Student: The target is a DUF6916 domain-containing protein from Rugamonas, possibly just one domain of it, and the binder is a nanobody.

Target sequence: MLPHAQAHTCAYFTALLNQHFQLPGSEGVVLQLIAAEPRGAALPGREAFSLLFSGPQPPLPQQIYTLRSEAAGTLEIFLVPVAGVGAAIHYEAVFS

Starting nanobody: EVQLVESGGGLVQAGGSLRLSCVASGITISNDWMAWYRQPPGNERDWVATITPDYTFYADSVKGRFTVSRDNAKNTLYLQMNSLEPEDTATYYCWDYNNNIWGQGTLVTVSS

Folding the sequences together gives this model.
């Protein structure tokens, strides 16, 4: 039995900053949530925000990924690689 | 037939420059995820650079020295390599992620 799913808000992800997420479909790849930032409301009743994740080289292609952590359980998030920073690749997820 | 053919490799002194080309035939690469990999003698194939429609990415060891680009009119991927070091000696391969196709490679030898 899974607990009741919590709404995926910017505040929800802010509480998960610095958590590590495994990608079951990409064994050996771990992403760290490094930013959660509000982007203002785009539509009535909808929160707009973005997440930034950091992971290893080389970049993964943009697609929906399953992310898993003990704190958050399982999430399905569309990630786009957007920058290389040192030895890391940064990925953006946009919610609107 | 679909293929990728690399060229432009050769012998160059440390500090020098080379430009590698990867010409695609049988497919159009303009919107593909394309990458350069290299295999140093006696070692495994290492990632060098990736180009997507929107972004480019580089291995830390080549940042600031190498530039990946493409010319859509020529259906060609490029790797500009500057400030070459002996550690850059390898066979260089281009790879089309979308079609999972590798070229046959071009050898780059950097002498001190």
């Amino acid at each position: 039995m899974l607990p009741h799913a919590q709404a995926h808000t910017c505040a929800y992800f802010t509480a998960l900053l610095n958590q590590h997420f495994q990608l079951p479909g990409s064994e050996g790849v771990v992403l760290q949530l490094i930013a959660a930032e509000p982007r203002g409301a785009a539509l009535p009743g909808r929160e707009a925000f973005s997440l930034l994740f950091s992971g290893p080289q080389p970049p993964l292609p943009q697609q929906i990924y399953t992310l898993r952590s003990e704190a958050a359980g399982t999430l399905e998030i569309f990630l786009v690689p957007v920058a290389g920073v040192g030895a890391a690749i940064h990925y953006e997820a946009v919610f609107s | 037939e679909v293929q990728l053919v690399e060229s432009g490799g050769g012998l160059v002194q440390a500090g020098g420059s080379l430009r590698l080309s990867c010409v695609a035939s049988g497919i159009t690469i303009s919107n593909d995820w394309m990458a350069w990999y290299r295999q140093p003698p006696g070692n495994e194939r290492d990632w060098v650079a990736t180009i997507t429609p929107d972004y480019t990415f580089y291995a830390d060891s080549v940042k600031g020295r190498f530039t990946v680009s493409r010319d859509n009119a020529k259906n060609t991927l490029y790797l500009q390599m500057n400030s070459l070091e002996p550690e850059d000696t390898a066979t260089y391969y281009c790879w089309d992620y979308n079609n999972n196709i590798w070229g046959q490679g071009t050898l780059v030898t950097v002498s001190s």

Where is the site?

Tutor: Numbering each chain sequentially, it spans the target's proline-rich loop from Q57 to P61, nearby Q63, and the stretch from P81 to I89. All the structures and effects here are computed, and none has been confirmed by experiment. Each variant is compared with its parent, the best design so far.

Student: Take D to N at position 32, W to Y at 33 and N to K at 98 in the binder.

Tutor: W33, in CDR1, lies against target L60, P61, Q62 and P81; the other two make no lasting contact. Predicted affinity rises, and this becomes the parent. Y33 packs against target P59, L60 and P61 and hydrogen-bonds to the P59 backbone. The smaller ring may fit the loop better, though the three replacements can't be separated. N32 and K98 make no lasting contact either.

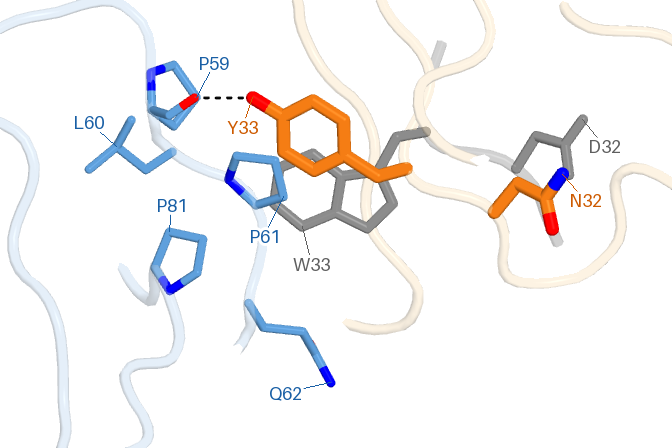
W to Y at position 33 and D to N at 32 near target P59 to Q62 and P81, with old side chains gray, new ones orange and target residues blue. Dashes in these pictures mark polar contacts in a single prediction; the text counts only contacts that most of the models share.

Student: What about T to Y at position 50, Y to E at 55 and Y to G at 97?

Tutor: In CDR2, T50 meets target P59 and Y55 meets target V82. Y97, in CDR3, rests on target P61 and now hydrogen-bonds to target Q63. The variant is predicted to bind far worse, with no reliable placement. Removing two rings probably strips away nonpolar contact, and tyrosine may crowd position 50.

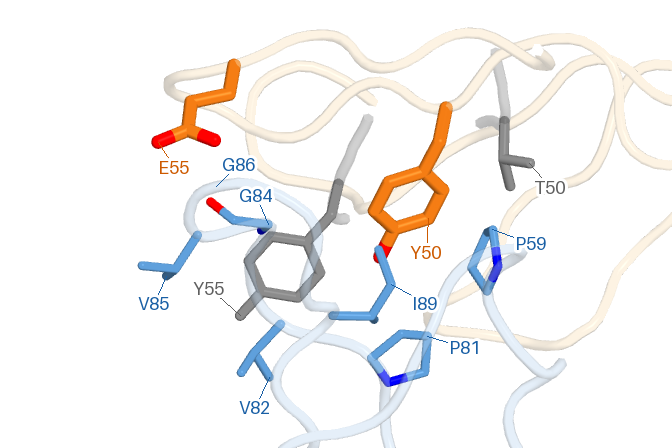
T to Y at position 50 and Y to E at 55, with target P59, P81 and V82.

Student: And Y to N at position 33, P to Y at 53 and Y to M at 55?

Tutor: Y33 holds the target's loop, Y55 touches its V82, and binder P53 grazes its Q62. Predicted affinity falls sharply, leaving the pose uncertain. Asparagine may be too small and polar to cover the prolines, and replacing P53 could reshape CDR2.

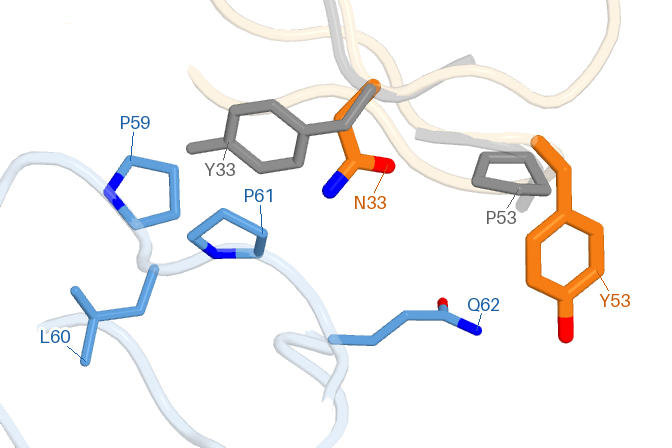
Y to N at position 33 and P to Y at 53, overlaid on the parent's pose near target P59 to Q62.

Student: How do T to L at position 50, F to D at 57 and Y to L at 97 fare?

Tutor: Binder F57, in CDR2, nestles among target P59, P81, V82, A83 and I89, while T50 and Y97 touch the loop prolines. This set is predicted to be strongly deleterious, and no clear pose emerges. Burying aspartate's charge in that nonpolar patch is one likely cost.

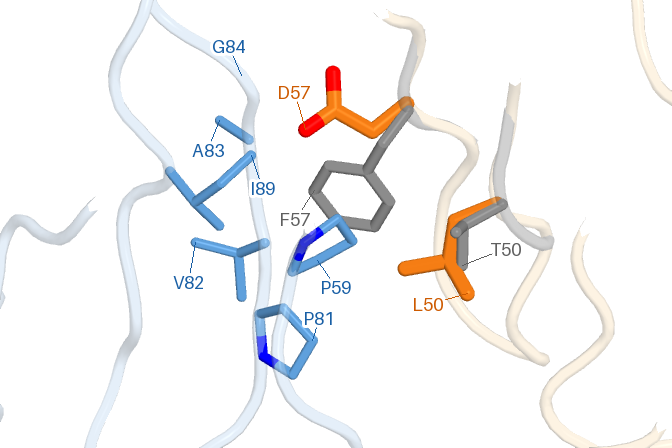
F to D at position 57 and T to L at 50, overlaid on the parent's pose with target P59, P81 to G84 and I89.

Student: Suppose we make Y to I at position 33, T to M at 50 and Y to L at 97.

Tutor: All three original residues touch target P59 or P61. By the model, the variant is much less likely to bind and has no dependable pose. The new side chains are all hydrophobic, so that alone seems insufficient. Flat rings stack well on proline, which these side chains may not match.

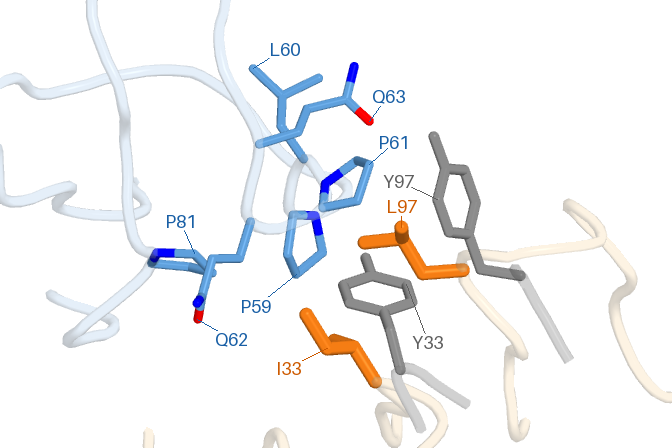
Y to I at position 33 and Y to L at 97, with target P59 to Q63.

Student: Consider Y to F at position 33 with F to K at 57.

Tutor: Y33 supplies the bond to the target's P59 backbone, and binder F57 covers the nonpolar patch. Predicted affinity drops steeply, and the placement becomes unreliable. Lysine's charge among nonpolar residues is my main suspect, although the hydroxyl at 33 goes too.

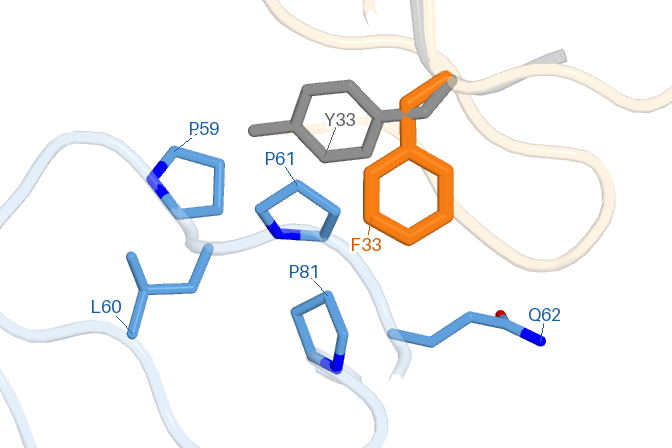
Y to F at position 33, overlaid on the parent's pose near target P59 to Q62.

Student: What happens with Y to W at both positions 55 and 97?

Tutor: Y55 touches target V82, and Y97 engages target P61 and Q63. The pair is predicted to bind worse, though it still docks. W55 keeps the V82 contact, and W97 lies against P61 and Q63 without the hydrogen bond. Rings seem to preserve the packing, while the lost bond or added bulk may explain the decline.

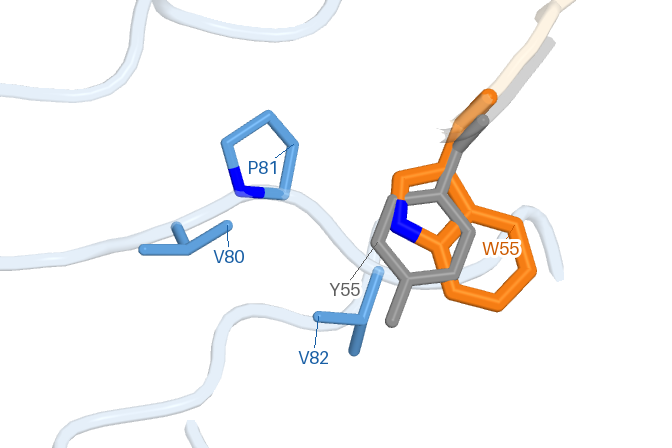
Y to W at position 55, with target V80, P81 and V82.

Student: How about Y to F at position 33 with Y to L at 97?

Tutor: Both tyrosines touch target P61, and they hydrogen-bond to the target's P59 backbone and Q63 respectively. The combination is predicted to be highly deleterious, with no settled pose. Both hydroxyls vanish, but since tryptophan at 97 allows docking, losing that ring may matter more.

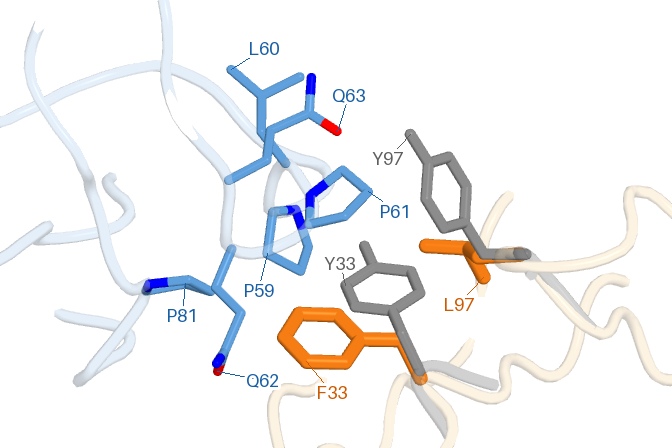
Y to F at position 33 and Y to L at 97, overlaid on the parent's pose with target P59 to Q63.

Student: Try Y to F at position 58, A to E at 59 and Y to F at 97.

Tutor: Binder Y58 and A59 only brush target Q57, while Y97 meets target P61 and Q63. The model finds binding far less likely and cannot place the nanobody with confidence. Phenylalanine cannot make the Q63 bond, but the tryptophan variant docks without it, so the CDR2 replacements may contribute.

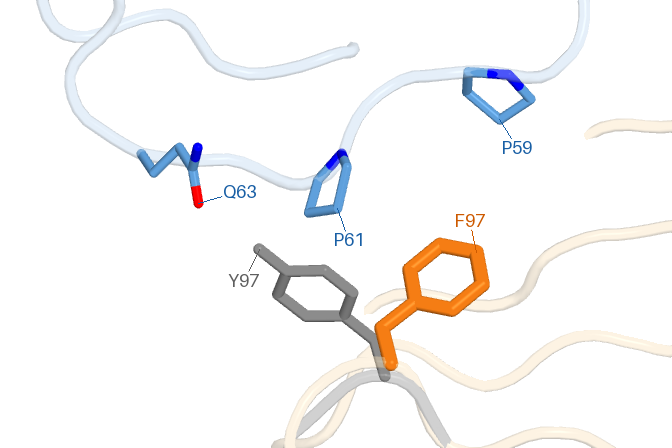
Y to F at position 97, overlaid on the parent's pose with target P59, P61 and Q63.

Student: What of T to D at position 52, Y to W at 55 and A to K at 59?

Tutor: Binder T52 skims target P81, Y55 leans on target V82, and binder A59 grazes target Q57. Predicted affinity falls a long way, and no trustworthy pose remains. W55 appears in a variant that docks, which casts suspicion on the two new charges at the interface's edge.

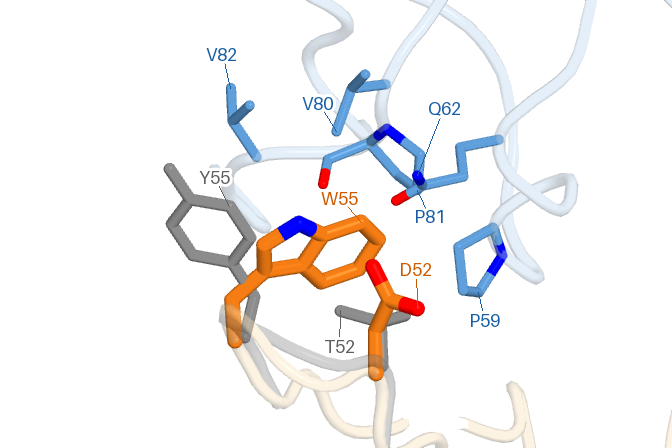
Y to W at position 55 and T to D at 52, overlaid on the parent's pose near target V80 to V82.

Student: And Y to V at position 33 with F to W at 57?

Tutor: The original rings flank target P59, with binder F57 also reaching target P81 to A83 and I89. This variant is predicted to bind much worse, its pose unresolved. Valine may leave the loop uncovered, or tryptophan may overfill the patch.

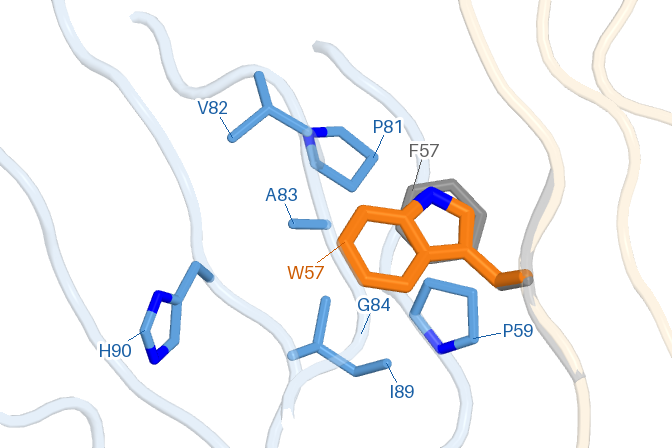
F to W at position 57, overlaid on the parent's pose with target P59, P81 to G84 and I89.

Student: Take F to Q at position 57 and A to S at 59.

Tutor: Binder F57 bridges the target's loop and strands, whereas binder A59 hardly reaches target Q57. Binding is much less likely, by the model, and the docking is uncertain. Serine is a small change, so I infer that the patch dislikes even an uncharged polar residue at 57.

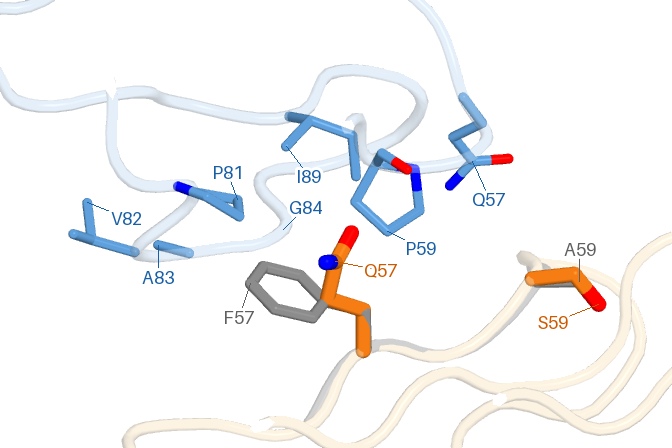
F to Q at position 57 and A to S at 59, overlaid on the parent's pose with target Q57, P59, P81 to G84 and I89.

Student: What comes of Y to F at position 33, T to W at 50 and F to R at 57?

Tutor: All three original side chains converge on target P59. Together the replacements are predicted to be severely deleterious, yielding no credible pose. Tryptophan may not fit in threonine's space, and arginine would bring charge to the nonpolar patch.

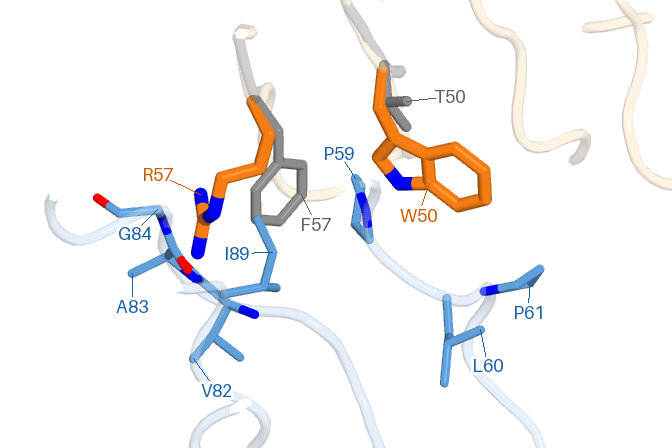
F to R at position 57 and T to W at 50, overlaid on the parent's pose with target P59, V82 and I89.

Student: Now Y to R at position 33, T to M at 50 and Y to N at 55?

Tutor: Y33 and T50 lie on the target's loop, and Y55 on its V82. Predicted affinity plunges, with no firm placement. Two rings give way to polar groups, which probably suit proline and valine poorly.

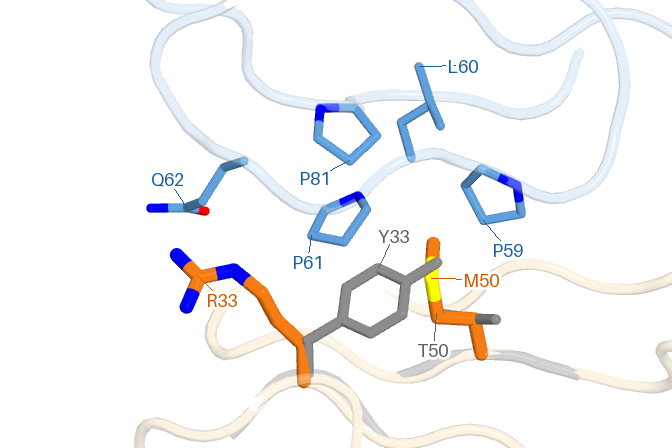
Y to R at position 33 and T to M at 50, with target P59 to Q62 and P81.

Student: How does Y to F at position 33 with K to D at 98 fare?

Tutor: Y33 packs along the target's loop and bonds to its backbone; K98 has no stable contact. This variant is predicted to bind better and becomes the parent. F33 still covers target P59, L60 and P61, so the hydrogen bond appears dispensable here. D98 makes no stable contact either. The contacts don't explain the gain, and neither replacement can take sole credit. The earlier F33 variants probably suffer from their other replacements.

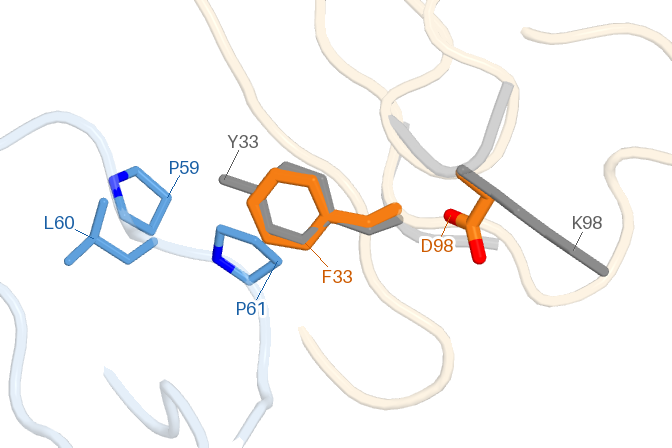
Y to F at position 33 and K to D at 98, with target P59, L60 and P61.

Student: What about F to L at position 33, Y to W at 55 and F to I at 57?

Tutor: F33 covers the target's loop, Y55 its V82, and binder F57 the nonpolar patch. The variant is predicted to bind far worse and lacks a convincing pose. Branched side chains may offer too little flat surface to replace the two phenylalanines.

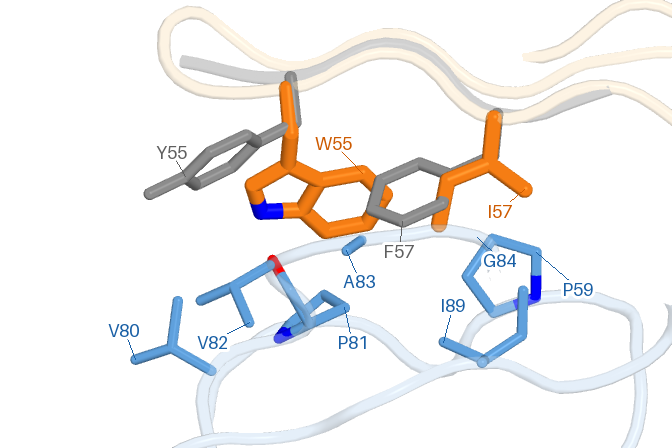
F to I at position 57 and Y to W at 55, overlaid on the parent's pose with target P59, V80 to G84 and I89.

Student: And F to L at position 33 with Y to R at 97?

Tutor: Both rings touch target P61, and Y97 bonds to target Q63. Predicted affinity falls heavily, and the pose is again in doubt. Arginine can hydrogen-bond, but P61 loses both aromatic partners, which plausibly matters more.

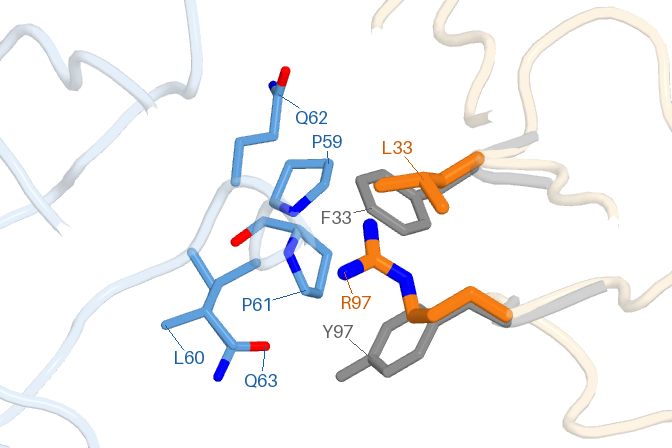
F to L at position 33 and Y to R at 97, overlaid on the parent's pose with target P59 to Q63.

Student: Which design is best overall?

Tutor: The one with D to N at position 32, W to F at 33 and N to D at 98, relative to the start. It is predicted to bind far better than the starting nanobody, with moderate confidence in its interface.

Final sequence: EVQLVESGGGLVQAGGSLRLSCVASGITISNNFMAWYRQPPGNERDWVATITPDYTFYADSVKGRFTVSRDNAKNTLYLQMNSLEPEDTATYYCWDYDNNIWGQGTLVTVSS

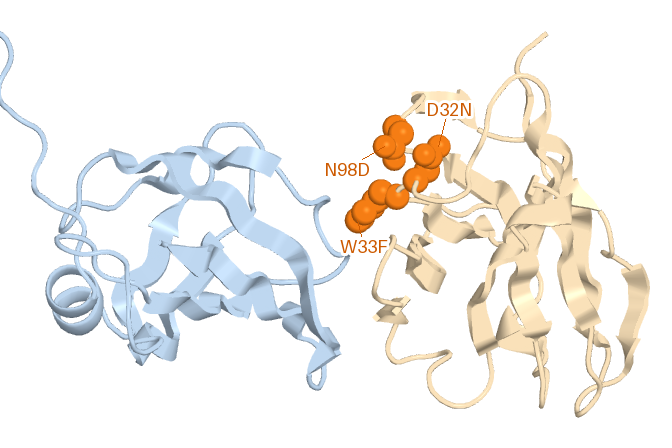
The final complex, with the target pale blue, the binder pale orange and side chains that differ from the start as orange spheres.

Student: So what does this target want from a binder?

Tutor: The predictions favor aromatic rings against its prolines and nonpolar patch. That means phenylalanine or tyrosine at binder position 33 over target P59 to P61, phenylalanine at 57 between target P59, P81 to A83 and I89, and tyrosine at 97 for target P61 and Q63. They also favor keeping compact T50 beside target P59 and Y55 on target V82. In the framework, binder W47 lies along target Q57 to P59 and binder K63 bonds to the target's G86 backbone, though neither is varied.

They disfavor losing the ring at 33, 57 or 97, putting polar or charged groups at 57, and enlarging 50. Since every variant combines replacements, these preferences are inferences from the overall pattern.